# Mutating an antibody against a Streptomyces nucleotide pyrophosphohydrolase

The starting design was an antibody Fv set against a largely helical site on a nucleotide pyrophosphohydrolase from an unclassified Streptomyces. Every structure and effect on binding described here was computed, not measured.

Target sequence, possibly one domain of the enzyme: MKEVSLQALSFRAIEIRNLYNERNQREIGKPWATEDLMLGFVVDVGDLARTVMAQEGLREMKNADATLRHELADCLWSLLVIADEYRIPLHEIFPEQMDRLEKKILET

Starting design: VH: EVQLVESGGGLVQPGGSLRLSCAASGFTDYKVEYHWVRQAPGKGLEWVAYISVSVEHTSYADSVKGRFTISADTSKNTAYLQMNSLRAEDTAVYYCARTYGFGPSGGFGFILYWGQGTLVTVSS VL: DIQMTQSPSSLSASVGDRVTITCRASQSILRLLAWYQQKPGKAPKLLIYSASNLLSGVPSRFSGSRSGTDFTLTISSLQPEDFATYYCQQYSLFTPWTFGQGTKVEIK

Numbering runs sequentially along each chain. CDR-H1 reached an acidic patch around target D47, and CDR-H2 lay along target R50 and the R59–K62 loop. CDR-H3 stretched across target Y20, W32, V43 and W77, while the light chain met target I28, K30 and L39.

## Heavy K31P/light L55Y

In silico, this design's affinity fell below that of the start. Heavy K31 had formed salt bridges with target D44, D47 and E71, whereas proline made no lasting contact. Light Y55 only grazed target I28, where leucine had packed. Losing a positive charge among carboxylates was a plausible cause, though either mutation could have contributed.

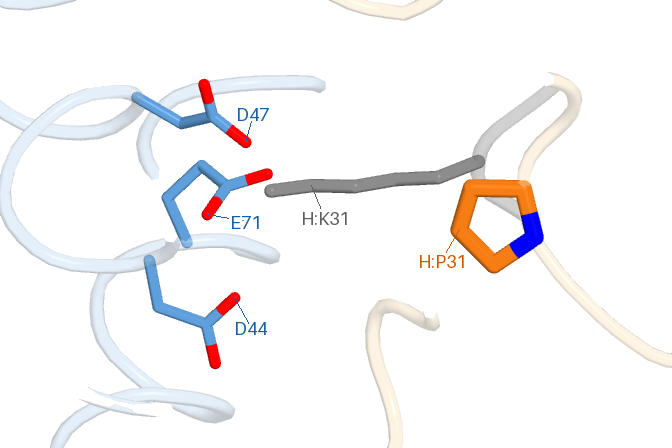
Heavy K31P beside target D44, D47 and E71, with the old side chain gray, the new one orange and target residues blue. Only one of the repeated predictions is pictured each time, with dashes for its possible hydrogen bonds; the discussion ignores those that don't recur across predictions.

## Heavy F110V

Heavy F110V appeared detrimental to predicted binding. The phenylalanine had rested against target I28, and valine, although also hydrophobic, was probably too short to reach it.

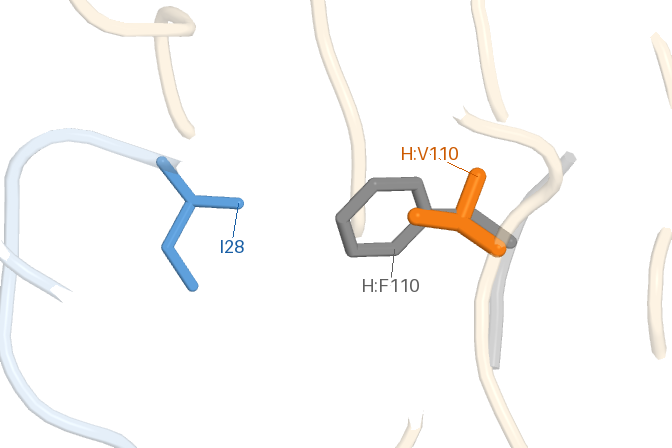
Heavy F110V with target I28.

## Heavy F102Y/P104L

If tested, heavy F102Y/P104L would be expected to match the starting design. Heavy Y102 kept the contacts with target W32 and D36, and heavy L104 kept those with target Y20, D74 and W77. With the same partners engaged, the extra hydroxyl and bulk seemed to add little.

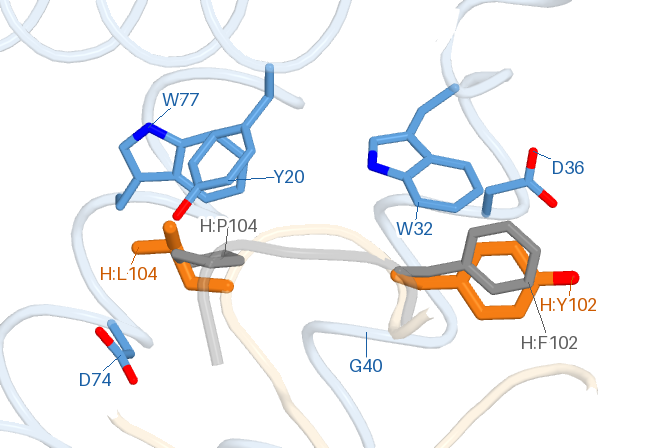
Heavy F102Y/P104L among target Y20, W32, D36, G40, D74 and W77.

## Heavy S54T/light Y49W

The computed affinity of this variant improved on the start, and both mutations were carried forward. Light Y49, a framework residue, had leaned on target I28. Tryptophan, with its broader ring and indole NH, also covered target K30 and hydrogen-bonded to the I28 backbone.

Heavy position 54 only skimmed target M61 and T67 as either residue, though heavy Y30 gained a bond to the T67 backbone. The tryptophan offered the more visible explanation, but the gain belonged to the pair.

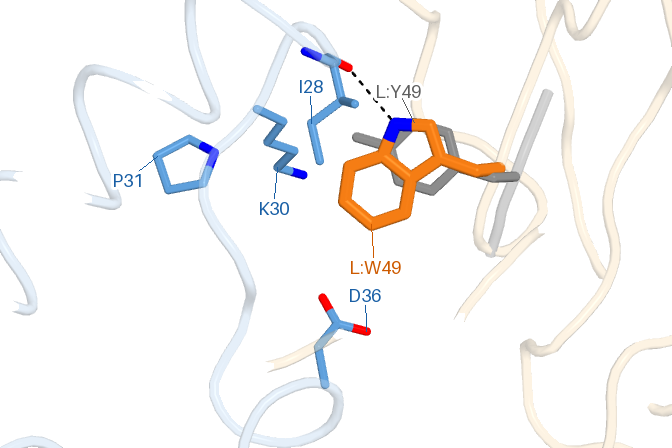
Light Y49W with target I28, K30, P31 and D36.

## Light S50I

Light S50I appeared strongly detrimental to modelled binding. Serine and isoleucine both lay just at the edge of target D36, so direct contacts did not explain the drop. Several heavy-chain hydrogen bonds rearranged, suggesting that the larger side chain disturbed how the antibody sat.

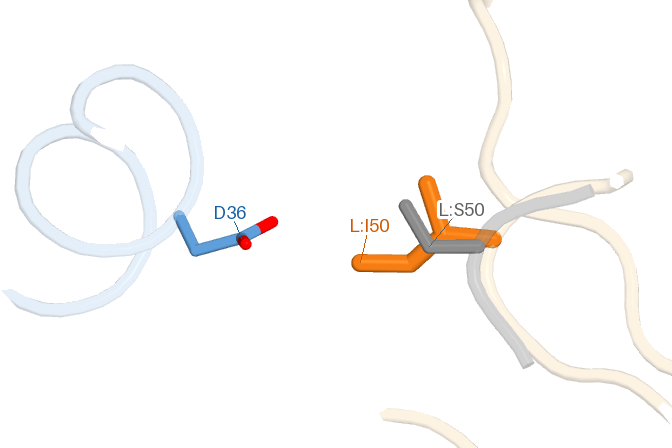
Light S50I near target D36.

## Light S56T

In a test, light S56T would be expected to come out ahead of the best design so far, and it was kept. Serine had hydrogen-bonded to the backbone of target Q25, R26, I28 and G29, where a helix ends. Threonine preserved those bonds and also packed against R26. Its methyl group probably added contact without sacrificing the hydroxyl.

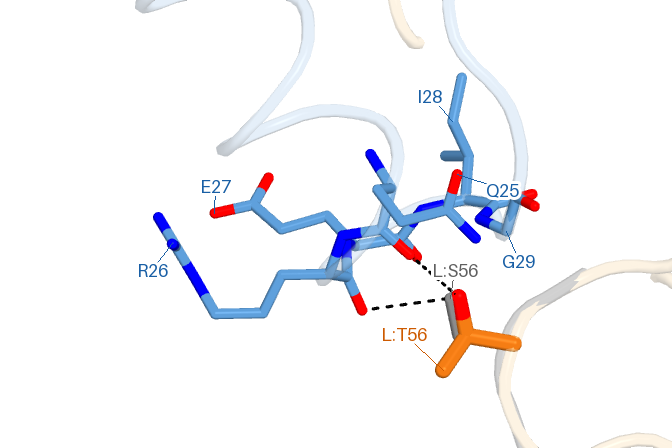
Light S56T with target Q25, R26, E27, I28 and G29.

## Light L54Y

In silico, light L54Y left affinity on par with the best design so far and was not retained. Neither side chain did more than brush target I28 and G29, so the ring apparently had little to engage.

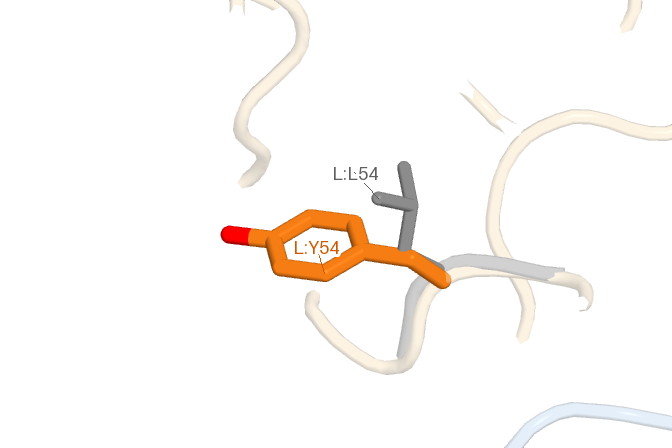
Light L54Y, with no target residue close enough to be drawn.

## Heavy T54S/light T56S

This double reversion appeared to weaken predicted binding. Light S56 gave up the packing against target R26 and the bond to the I28 backbone, consistent with the earlier benefit of threonine. Heavy position 54 remained marginal, but heavy Y30 lost hold of target T67, so the heavy-chain mutation may also have mattered.

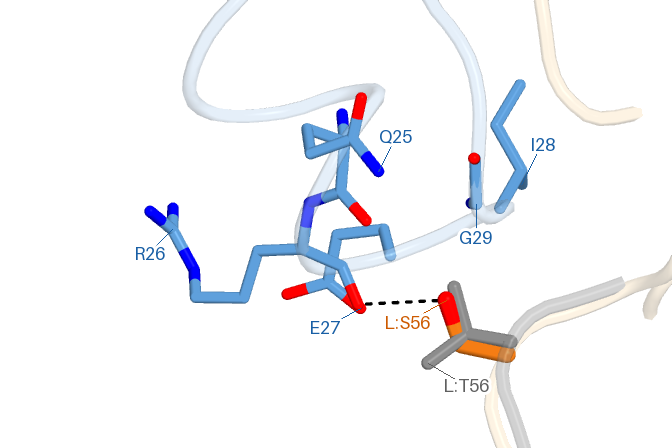
Light T56S with target Q25, R26, E27, I28 and G29.

## Heavy F110L/light L32F

If tested, this design would be expected to fall far behind the best design so far. Heavy L110, like valine before it, lost steady contact with target I28. Light F32 kept leucine's contact with target L39 and reached E35, while heavy Y30 left target T67. The result again suggested a need for the ring at heavy 110, although light F32 could have shared the cost.

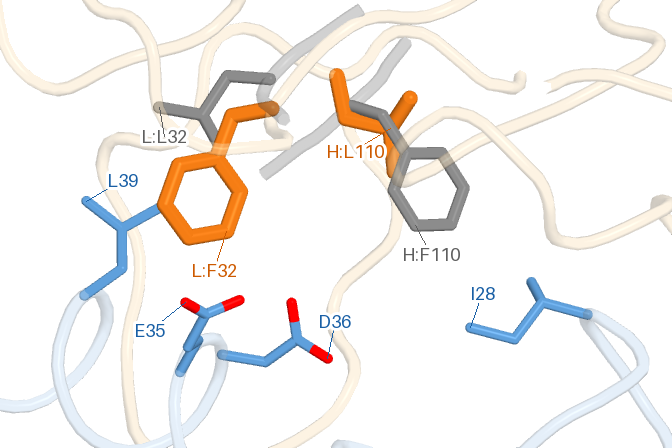
Heavy F110L/light L32F with target I28, E35, D36 and L39.

## Heavy G101E

Computed affinity declined sharply with heavy G101E. The glycine backbone had hydrogen-bonded to target W32; with glutamate, the backbone bonded to target R23 instead, and no salt bridge formed there. Heavy Y30 also let go of target T67. Glycine may have allowed a loop shape or close approach that glutamate could not.

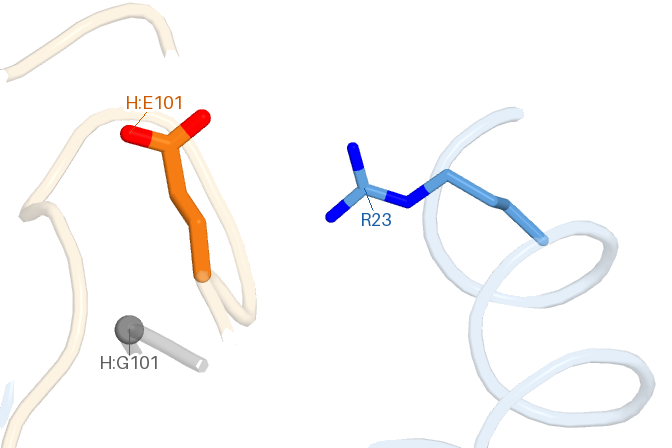
Heavy G101E with target R23.

## Heavy F102M/light W97P

This pair appeared beneficial to predicted binding, and both mutations were carried forward. Methionine lay against target W32 and D36, as phenylalanine had, and light position 97 had no stable target contact before or after.

Nearby, heavy Y100 gained a hydrogen bond to target E27, heavy S105 switched from target D74 to D44, and heavy F108 reached target G40. CDR-H3 may have settled differently, but neither mutation could be credited alone.

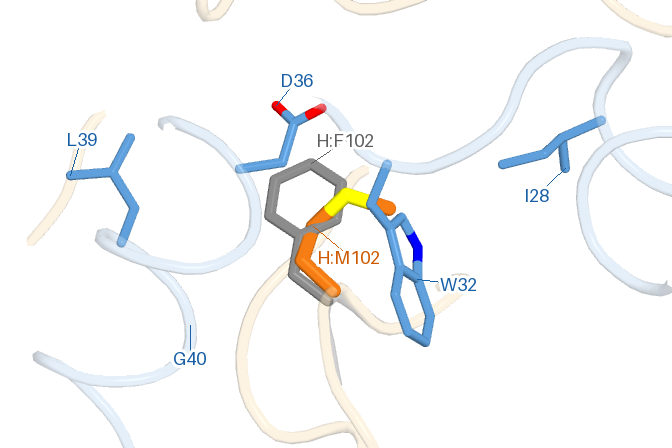
Heavy F102M among target I28, W32, D36, L39 and G40.

## Heavy F108W

In a test, heavy F108W would be expected to finish level with the best design so far, and it was not kept. Both rings covered target L39, G40 and V43, a nonpolar helix face that phenylalanine seemed large enough to serve.

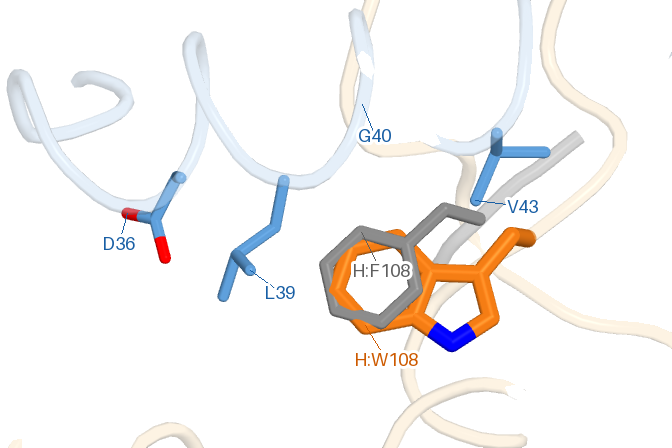
Heavy F108W with target D36, L39, G40 and V43.

## Heavy Y100Q/S105H

In silico, this variant's affinity dropped relative to the best design so far. Heavy Y100 had hydrogen-bonded to target R23, N24 and E27 and lain against N24, E27 and I28. Glutamine made only glancing contact. Heavy H105 kept serine's bond to target D44 and added contacts with G40 and W77, but any benefit was probably outweighed by the missing tyrosine.

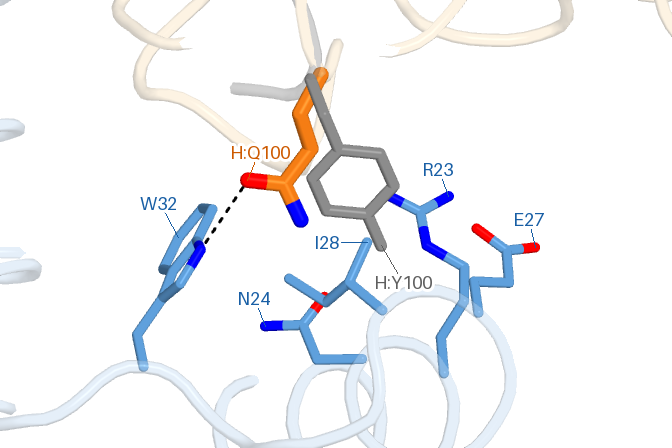
Heavy Y100Q with target R23, N24, E27, I28 and W32.

## Heavy E56Y

Heavy E56Y appeared inconsequential for modelled binding and was set aside. Tyrosine preserved the hydrogen bonds to target R59 and K62 and extended the packing from M61 to E60 and K62. Those bonds involved backbone atoms, which may explain why the charge was dispensable.

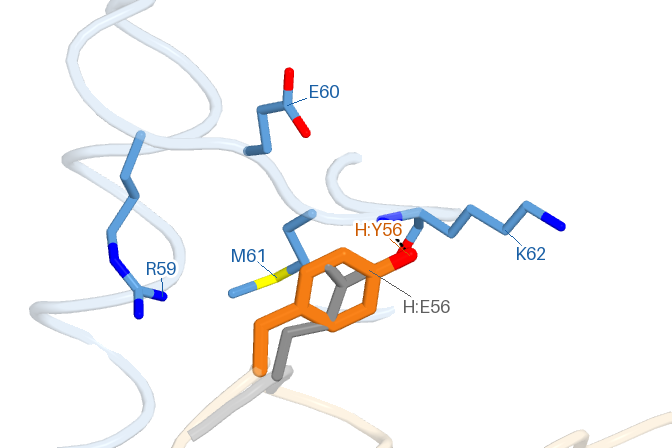
Heavy E56Y along target R59, E60, M61 and K62.

## Heavy Y100T/light L55Q

If tested, this design would be expected to trail the best design so far by a wide margin. Heavy T100 lost the tyrosine's hydrogen bonds and scarcely reached target I28. Light Q55 still contacted I28 and added a bond to the target E27 backbone. As with heavy Q100, the lost ring was the likelier cause, though neither replacement was tried alone.

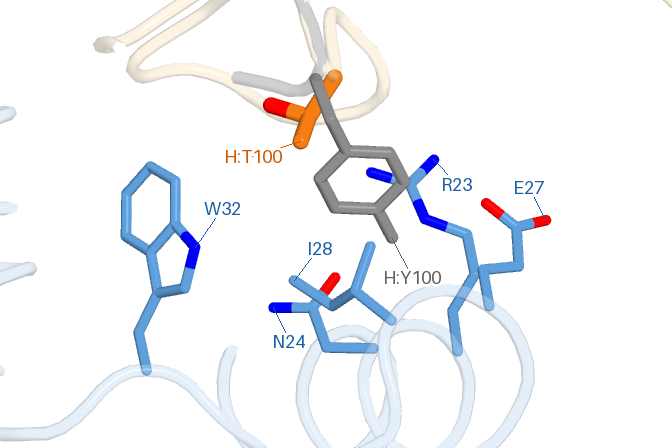
Heavy Y100T with target R23, N24, E27, I28 and W32.

## Heavy M102F/light R31Y

The computed affinity of this variant matched the best design so far, and neither mutation was adopted. Heavy F102 met target W32 and D36 just as methionine had. Light R31 traded its salt bridge with target E35 for tyrosine hydrogen bonds to E35 and D36 and packing against E35 and L39. The mutations might each have been neutral or might have offset one another.

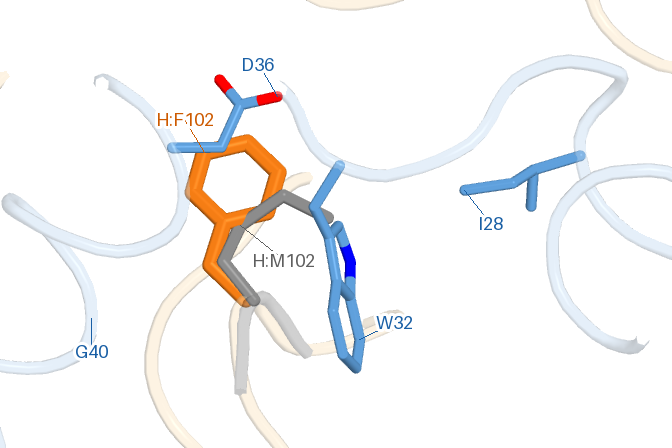
Heavy M102F with target I28, W32, D36 and G40.

## The final design

The best design overall carried heavy S54T/F102M and light Y49W/S56T/W97P. It was predicted to bind far better than the start, with a confidently modelled interface.

Final design: VH: EVQLVESGGGLVQPGGSLRLSCAASGFTDYKVEYHWVRQAPGKGLEWVAYISVTVEHTSYADSVKGRFTISADTSKNTAYLQMNSLRAEDTAVYYCARTYGMGPSGGFGFILYWGQGTLVTVSS VL: DIQMTQSPSSLSASVGDRVTITCRASQSILRLLAWYQQKPGKAPKLLIWSASNLLTGVPSRFSGSRSGTDFTLTISSLQPEDFATYYCQQYSLFTPPTFGQGTKVEIK

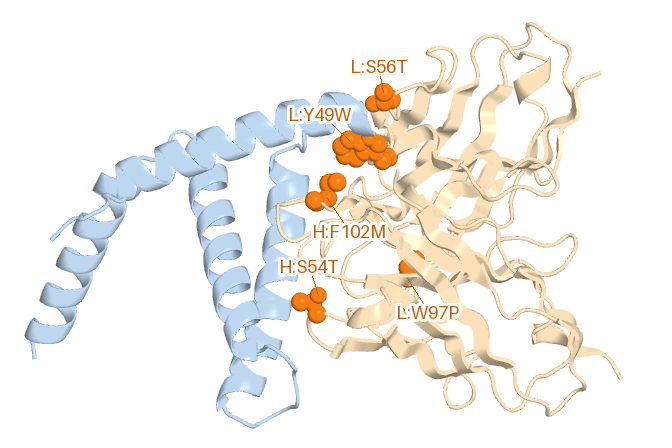
The final complex, with the target pale blue, the binder pale orange and side chains that differ from the start as orange spheres.

## What this target wants

The predictions favored surrounding target I28 and its neighbors with heavy Y100 for packing and hydrogen bonds, heavy F110 for hydrophobic reach, and light T56 for a hydroxyl and methyl at the helix end. The best design also placed light W49 there and kept heavy K31 as a positive charge facing target D44, D47 and E71.

Elsewhere, heavy Y30 held target T67 and H70, and CDR-H2 followed the target R59–K62 loop. Methionine or an aromatic ring at heavy 102 covered target W32, and an aromatic at heavy 108 covered target L39 and V43.

The predictions argued against shrinking heavy F110 or enlarging heavy G101 and light S50 and, from paired mutations only, against replacing heavy Y100 or K31. Larger rings at heavy 56, heavy 108 and light 54 brought no predicted gain.